The target is a globin domain-containing protein from Alteromonadales.

Target sequence: MSLTNNEKQLIKQSYTQITSATSNFAAIFYDCLFELAPLIRPMFVNERNVFEQHFNEIIATAVDKVNDFETIEESLLQLGRIHRNFGVNIGQFKVVKNALLLSIQYTLKQQCNEEIEQAWSHYYDCIAAVMIRGLETE

Starting binder sequence: MLEEAYRIAYLLAAFIAVFLASRLVDEARRRGDGGEESDRRAEAIAERSVEGYARKFRERYEELRREMQ

Structure prediction before any mutation:
């Protein structure tokens, strides 16, 4: 599973639009996540600012790696393998995906379109698929 | 419900770890410190970060579970 060149370009271009629209995309993401799964909010008590900073850095790095996805693929597999005993499955990946897509919609508003959503959905699915493979292998 | 919240929080920590490792590798290579040893250090830092978050989330989960009983 891999992204097309058009999808990679859409991710880079839409990320520039995201950072132009807000200085703190992570705050929007966590608000969306807590809306979709409210019981998560108490897990982040007193640590939300740190997680926002890390998430903003993560998304920037993921965009930087969109042309070099293979460089992070082994790390994704390894983390999936290490953490399979914590019960993470496809359902949790879906909740995070929905929060990500919703936050992009909220941030970009009228600039968001189906092609942008599909590109981010596909990139997320590529990342998730590798991690899920790690959860399923020894 | 609360167990699902813990699992989602844990997954976010795992995403943090992967991209932290990637960033540390890139920074080391820009400084001229690249190589297999540098990559292993970045991965080890990322793994320790996930373990730290997992411990905090597990403690919080147990606190909340006790409060709900």
């Amino acid at each position: 599973m891999s992204l097309t060149n058009n999808e990679k370009q859409l991710i880079k271009q839409s990320y520039t639009q995201i950072t132009s629209a807000t200085s703190n995309f992570a705050a929007i993401f966590y608000d969306c996540l807590f809306e979709l799964a409210p019981l998560i909010r108490p897990m982040f008590v007193n640590e939300r600012n740190v997680f926002e900073q890390h998430f903003n850095e993560i998304i920037a790095t993921a965009v930087d790696k969109v042309n070099d996805f293979e460089t992070i693929e082994e790390s994704l597999l390894q983390l999936g393998r290490i953490h399979r005993n914590f019960g993470v499955n496809i359902g949790q990946f879906k909740v995070v995906k929905n929060a990500l897509l919703l936050s992009i919609q909220y941030t970009l508003k009228q600039q968001c379109n189906e092609e942008i959503e599909q590109a981010w959905s596909h990139y997320y699915d590529c990342i998730a698929a590798v991690m899920i493979r790690g959860l399923e292998t020894e | 419900m609360l167990e699902e919240a813990y699992r989602i929080a844990y997954l976010l920590a795992a995403f943090i770890a992967v991209f932290l490792a990637s960033r540390l590798v890139d920074e080391a290579r820009r400084r001229g410190d690249g190589g297999e040893e540098s990559d292993r250090r970045a991965e080890a830092i990322a793994e320790r970060s996930v373990e730290g978050y997992a411990r905090k989330f597990r403690e919080r989960y147990e606190e909340l579970r006790r409060e709900m009983q």

Every structure and every effect on binding described here comes from a computational prediction of the complex, and none has been measured.

The first candidate carries S22I, in the binder's first helix, and computed binding goes up. The serine only grazes target T61, K65 and I72, whereas the isoleucine rests against target I72 and S75. A larger, nonpolar side chain probably suits this spot because it can cover hydrophobic surface on I72 that serine hardly reaches. Other contacts shift too: binder L12 gains target F44, while binder Y10, F15 and V18 each lose some packing. This candidate becomes the parent, the design on which further changes are made and against which they are judged.

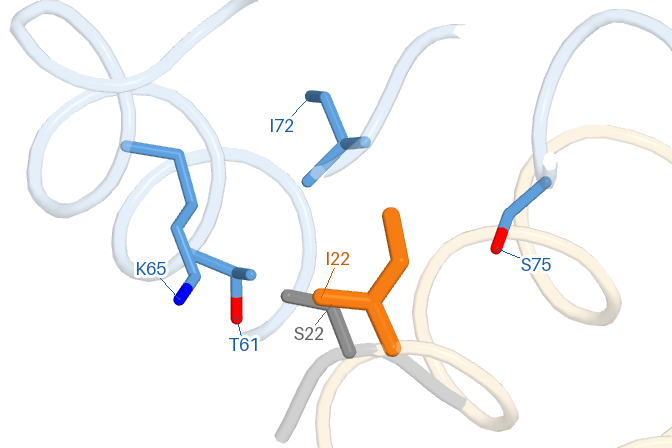
Binder change S22I, with the old side chain in gray, the new one in orange, and target T61, K65, I72 and S75 in blue. Each close-up shows one of several predicted models, with close polar atoms joined by dashes; the discussion ignores those that don't recur across predictions.

R60K, in the binder's second helix, ranks about level with the parent. The arginine lies against target M43 and donates hydrogen bonds to the backbone of target M43 and V45. Lysine keeps the positive charge and touches target P42 and M43, but makes neither bond. Those hydrogen bonds therefore seem to add little, and the parent stays as it is.

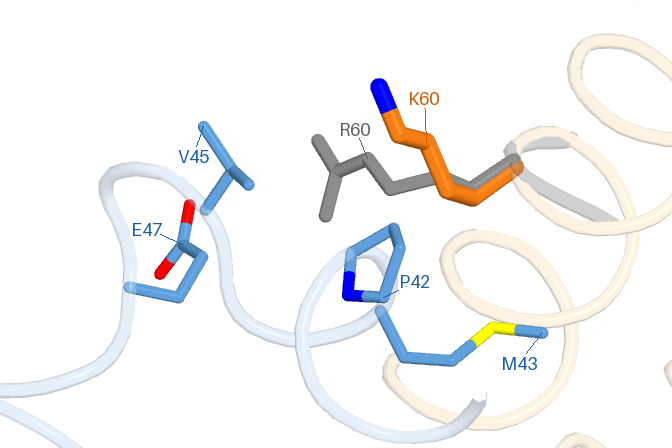
Binder change R60K beside target P42, M43, V45 and E47.

With I16T, midway along the first helix, the candidate scores above the parent. The isoleucine contacts target F51, H54 and I58, and the threonine retains only H54. However, binder L12 and A13 now reach target F51, while a salt bridge from binder K56 to target E47 disappears. Threonine is branched like isoleucine but smaller and more polar, so it may sit more comfortably beside the histidine and let neighboring residues settle against the target. T16 is carried forward.

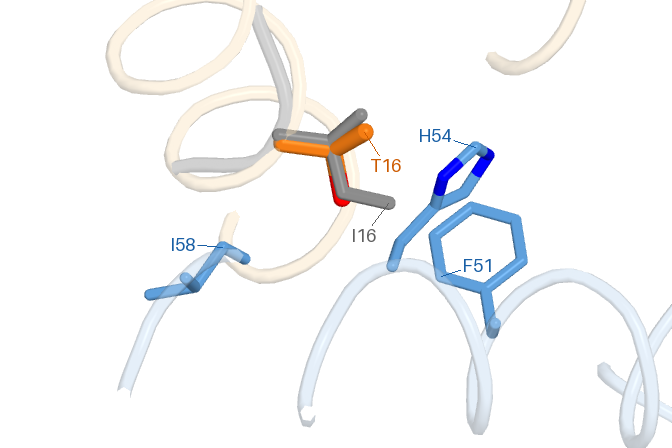
Binder change I16T with target F51, H54 and I58.

M1K, in the loop at the binder's N-terminus, leaves computed binding essentially unchanged. Methionine and lysine alike make only glancing contact with target L39. With so little surface involved, exchanging a nonpolar side chain for a charged one apparently matters little. The parent keeps M1.

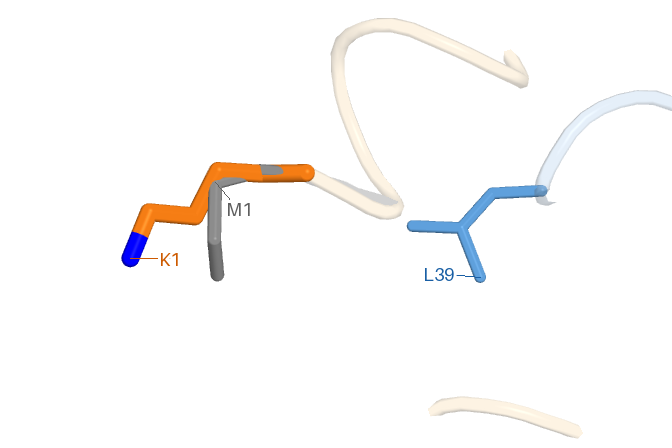
Binder change M1K near target L39.

The next candidate has F57I in the second helix, and it ranks lower. The phenylalanine spans a hydrophobic patch formed by target M43, F44 and F51, of which isoleucine reaches only F51. Binder L12 also loses target F51, although binder K56 regains its salt bridge. The patch appears to favor a broad ring that can meet methionine and aromatic side chains together, and F57 stays.

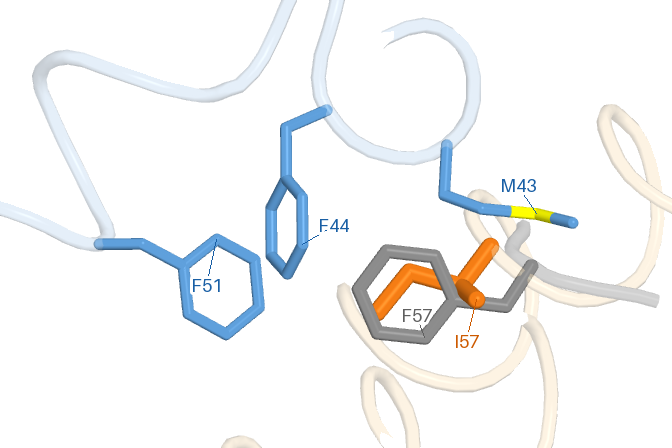
Binder change F57I against target M43, F44 and F51.

Computed binding goes down with V18F, in the first helix. The valine sits against target L76 and L79. Phenylalanine keeps both and adds target I72 and S75, while binder R23 loses touch with target T61. The added contacts do not explain the decline, though the bulky ring may keep the helix from seating as it did. Touching more residues need not mean a better fit, and the parent retains V18.

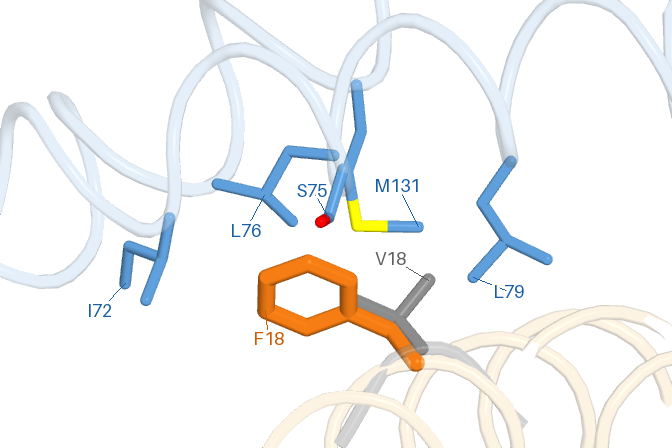
Binder change V18F among target I72, S75, L76, L79 and M131.

A9M, earlier in the same helix, scores below the parent. The alanine's methyl group fits against target M43 and F44, while methionine contacts target I40 and F44. Around it, binder L12 loses target F44 and F51, and binder A13 loses F51 as well. The likely reading is that a small residue here leaves its neighbors room to approach the target's aromatic rings, and a long one gets in their way. The change is dropped.

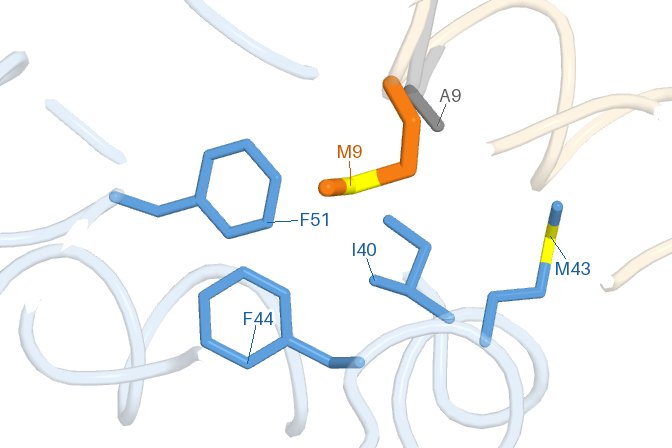
Binder change A9M with target I40, M43, F44 and F51.

I22R returns to position 22 of the first helix and ranks lower than the parent. The isoleucine contacts target I72. Arginine touches target K65, T71 and I72 and forms a hydrogen bond to the backbone of T71, but it also brings a positive charge close to that of K65. Elsewhere, binder A5, A14 and F15 gain packing, while binder L12, R23 and Y53 lose some. Charge repulsion plausibly outweighs the new hydrogen bond, though the wider rearrangement may contribute. I22 remains.

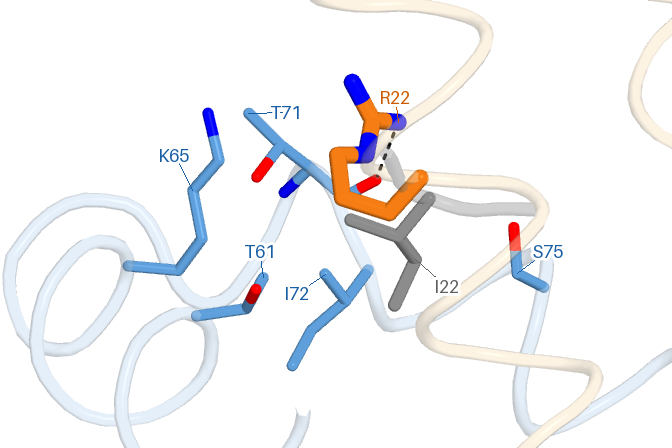
Binder change I22R among target T61, K65, T71, I72 and S75.

D26A, toward the end of the first helix, makes no appreciable difference to computed binding. The aspartate forms a salt bridge with target K65 but also lies near the negative charge of target D64. Alanine gives up both the attraction and the repulsion, and merely brushes K65. The two effects may roughly cancel, and the parent keeps D26.

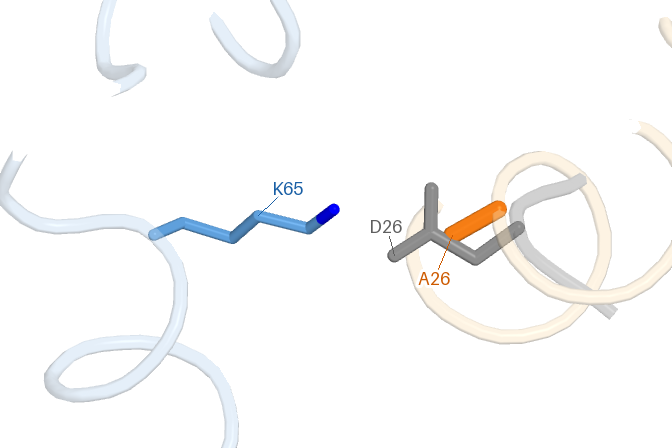
Binder change D26A next to target K65.

A candidate with V50F, in the binder's second helix, ranks higher. The valine contacts only target H83, whereas phenylalanine reaches both H83 and F86, with no contacts gained or lost elsewhere. A flat aromatic side chain is a natural partner for these two rings, and its longer reach probably accounts for the gain. F50 joins the parent.

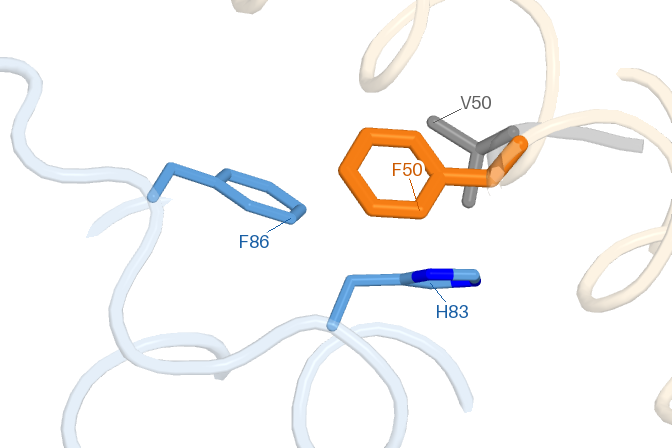
Binder change V50F beside target H83 and F86.

T16G removes a side chain from the middle of the first helix, and computed binding goes down. The threonine's packing against target H54 gives way to a faint contact with target I58. Binder Y53 loses its hydrogen bond to H54, and binder L12 and Y61 lose target F51 and M43, respectively. Glycine also tends to destabilize helices. Since threonine outranks both isoleucine and glycine, the position seems to favor a modest side chain that fills the space without crowding it. T16 is retained.

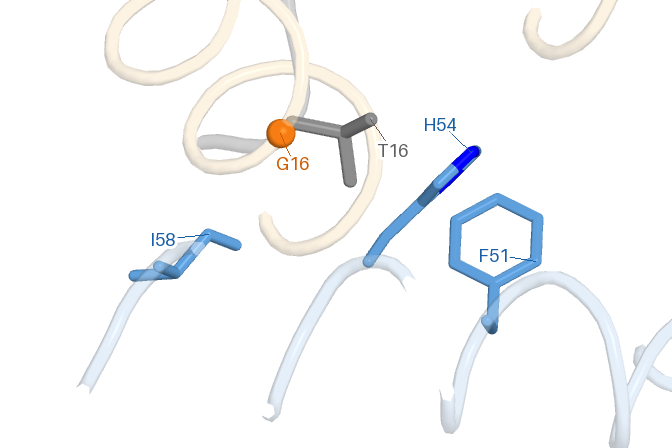
Binder change T16G with target F51, H54 and I58.

With L12V, also in the first helix, the candidate scores below the parent. The leucine extends into a largely aromatic pocket lined by target F29, Y30, F44, F51 and V96, and valine reaches only F44 and F51. Binder A13 loses target F51 and binder F19 loses target I127, while the salt bridge from binder K56 returns. Reduced nonpolar volume in the pocket is a plausible cause, although no particular lost contact can be singled out. The parent keeps L12.

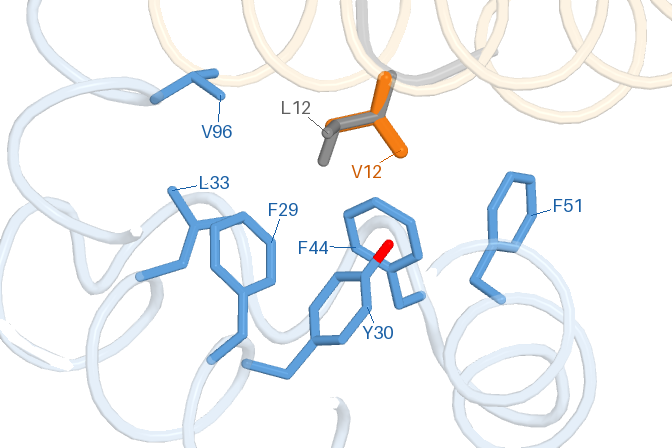
Binder change L12V among target F29, Y30, L33, F44, F51 and V96.

Y10L and V25K come together in the first helix, and computed binding goes up. At position 10, leucine contacts target F86 just as tyrosine does. At position 25, valine has no stable contact with the target, whereas the longer lysine donates a hydrogen bond to target S75. Binder F19 loses target I127. The gain could come from the new polar contact, from a more compact residue beside F86, or from both, since neither change is tested alone. Both pass into the parent.

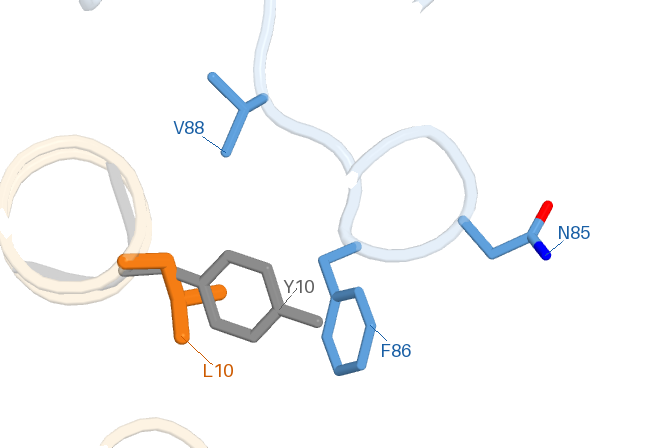
Binder change Y10L near target N85, F86 and V88.

Another pair, I22V in the first helix and E43Y in the second, ranks about the same as the parent. Isoleucine 22 lies against target I72 and S75, while valine contacts target T61 and K65 instead. Glutamate 43 scarcely reaches target Q78, but tyrosine lies across target S75, Q78 and L79. Nearby, binder K25 gains a salt bridge to target E74, binder V18 gains target S75, and binder F19 exchanges target L76 for I72. The two changes may each be neutral or may offset one another. Neither is kept.

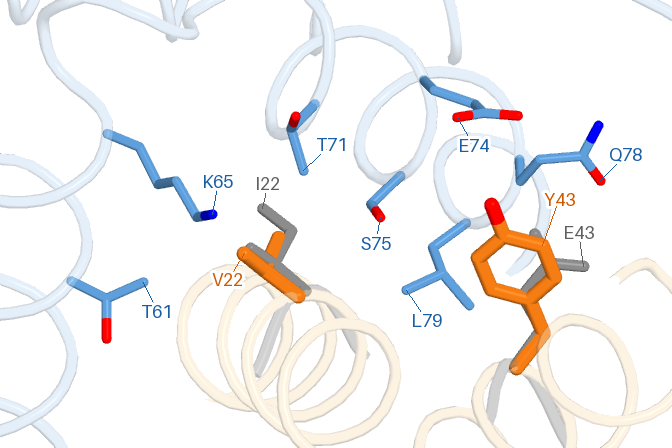
Binder changes I22V and E43Y with target T61, K65, T71, E74, S75, Q78 and L79.

L12I, in the first helix, scores on a par with the parent. Like valine before it, isoleucine holds target F44 and F51 but gives up F29, Y30 and V96. Again binder A13 loses target F51 and binder K56 pairs with target E47. The contacts thus do not explain why isoleucine is tolerated and valine is not. Isoleucine does preserve leucine's volume, which suggests that hydrophobic bulk matters more here than the exact set of partners. L12 stays in place.

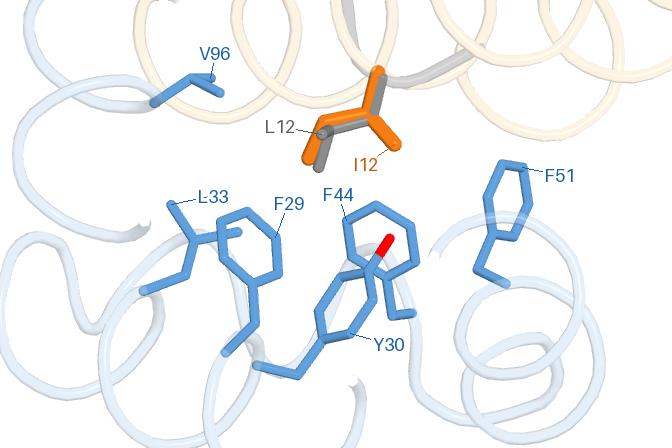
Binder change L12I among target F29, Y30, L33, F44, F51 and V96.

Computed binding holds steady with A13I, one residue further along. Both side chains rest on target F51. Binder F57 and L64 pick up target E47 and M43, respectively, while binder A9 loses M43 and binder L12 loses F51. The extra bulk seems to redistribute packing without improving it, and the change is not adopted.

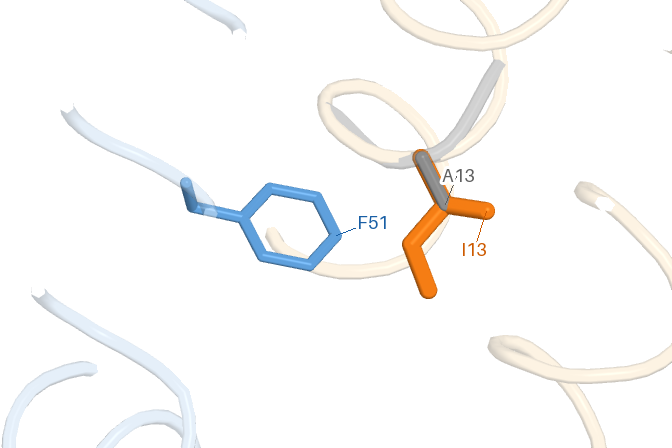
Binder change A13I against target F51.

E43R reverses a charge in the second helix, and the candidate ranks alongside the parent. Glutamate only skims target Q78, and arginine does no more with target Q78 and L79. Neither forms a salt bridge to the target, which probably explains why the sign of the charge matters so little at this edge of the interface. E43 remains.

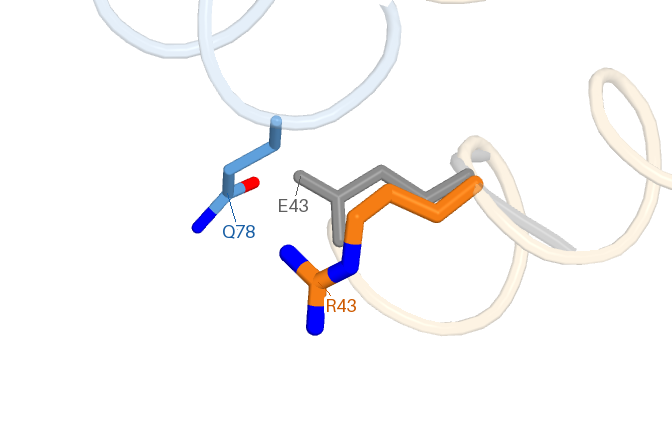
Binder change E43R near target Q78.

R60V, later in that helix, scores about the same as the parent. Here the arginine contacts target M43 and V45 and forms a hydrogen bond to the backbone of target P42, while valine keeps only M43. Binder K56 gains its salt bridge to target E47, and binder Y6 and L12 lose target M43 and F51, respectively. Taken with the lysine variant, this suggests that neither the backbone hydrogen bonds nor the positive charge is essential. The parent retains R60.

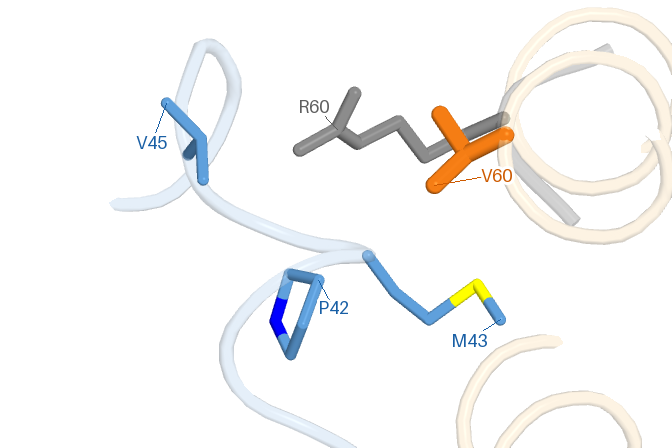
Binder change R60V beside target P42, M43 and V45.

With F50H, in the second helix, computed binding stays about where it was. Histidine preserves the phenylalanine's contacts with target H83 and F86 and adds a hydrogen bond to H83. A ring that reaches both residues appears to be the useful feature, and the hydrogen bond may only repay the cost of taking a polar group out of water. F50 is kept.

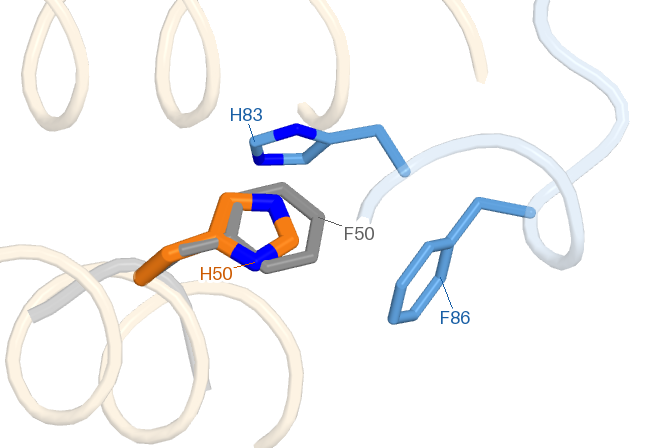
Binder change F50H beside target H83 and F86.

The best design overall is the parent carrying Y10L, I16T, S22I, V25K and V50F. It ranks far above the starting binder, and its interface is predicted with confidence.

Final binder sequence: MLEEAYRIALLLAAFTAVFLAIRLKDEARRRGDGGEESDRRAEAIAERSFEGYARKFRERYEELRREMQ

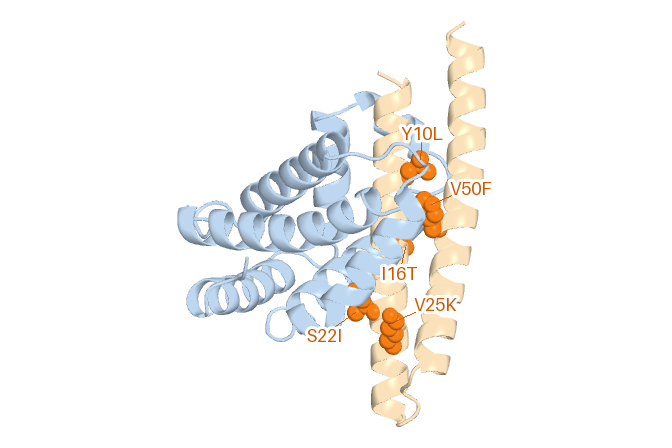
The whole final complex, with the target in pale blue, the binder in pale orange, and the side chains that differ from the start as orange spheres.

The predictions favor a binder that lays a largely hydrophobic helix along this target and supports it with aromatic residues from a second helix. On the first helix, position 12 calls for the bulk of leucine or isoleucine near target F44 and F51. Position 22 favors a branched nonpolar residue, with isoleucine meeting target I72 and S75. Binder I8, L11, F15 and F19 also make extensive hydrophobic contact, although no candidate tests them. On the second helix, phenylalanine at 57 covers target M43, F44 and F51, and a ring at 50, either phenylalanine or histidine, spans target H83 and F86.

Between these anchors, the predictions favor restraint in size: alanine at binder position 9, threonine at 16 and valine at 18. Leucine at 10 and lysine at 25 are favored as a pair. Binder positions 1, 13, 26, 43 and 60 accept the substitutions tried with little effect, and extra hydrogen bonds or salt bridges do not reliably raise computed binding. The changes to avoid are added bulk at 9 or 18, glycine at 16, shrinking 12 to valine or 57 to isoleucine, and a positively charged arginine at 22, next to target K65.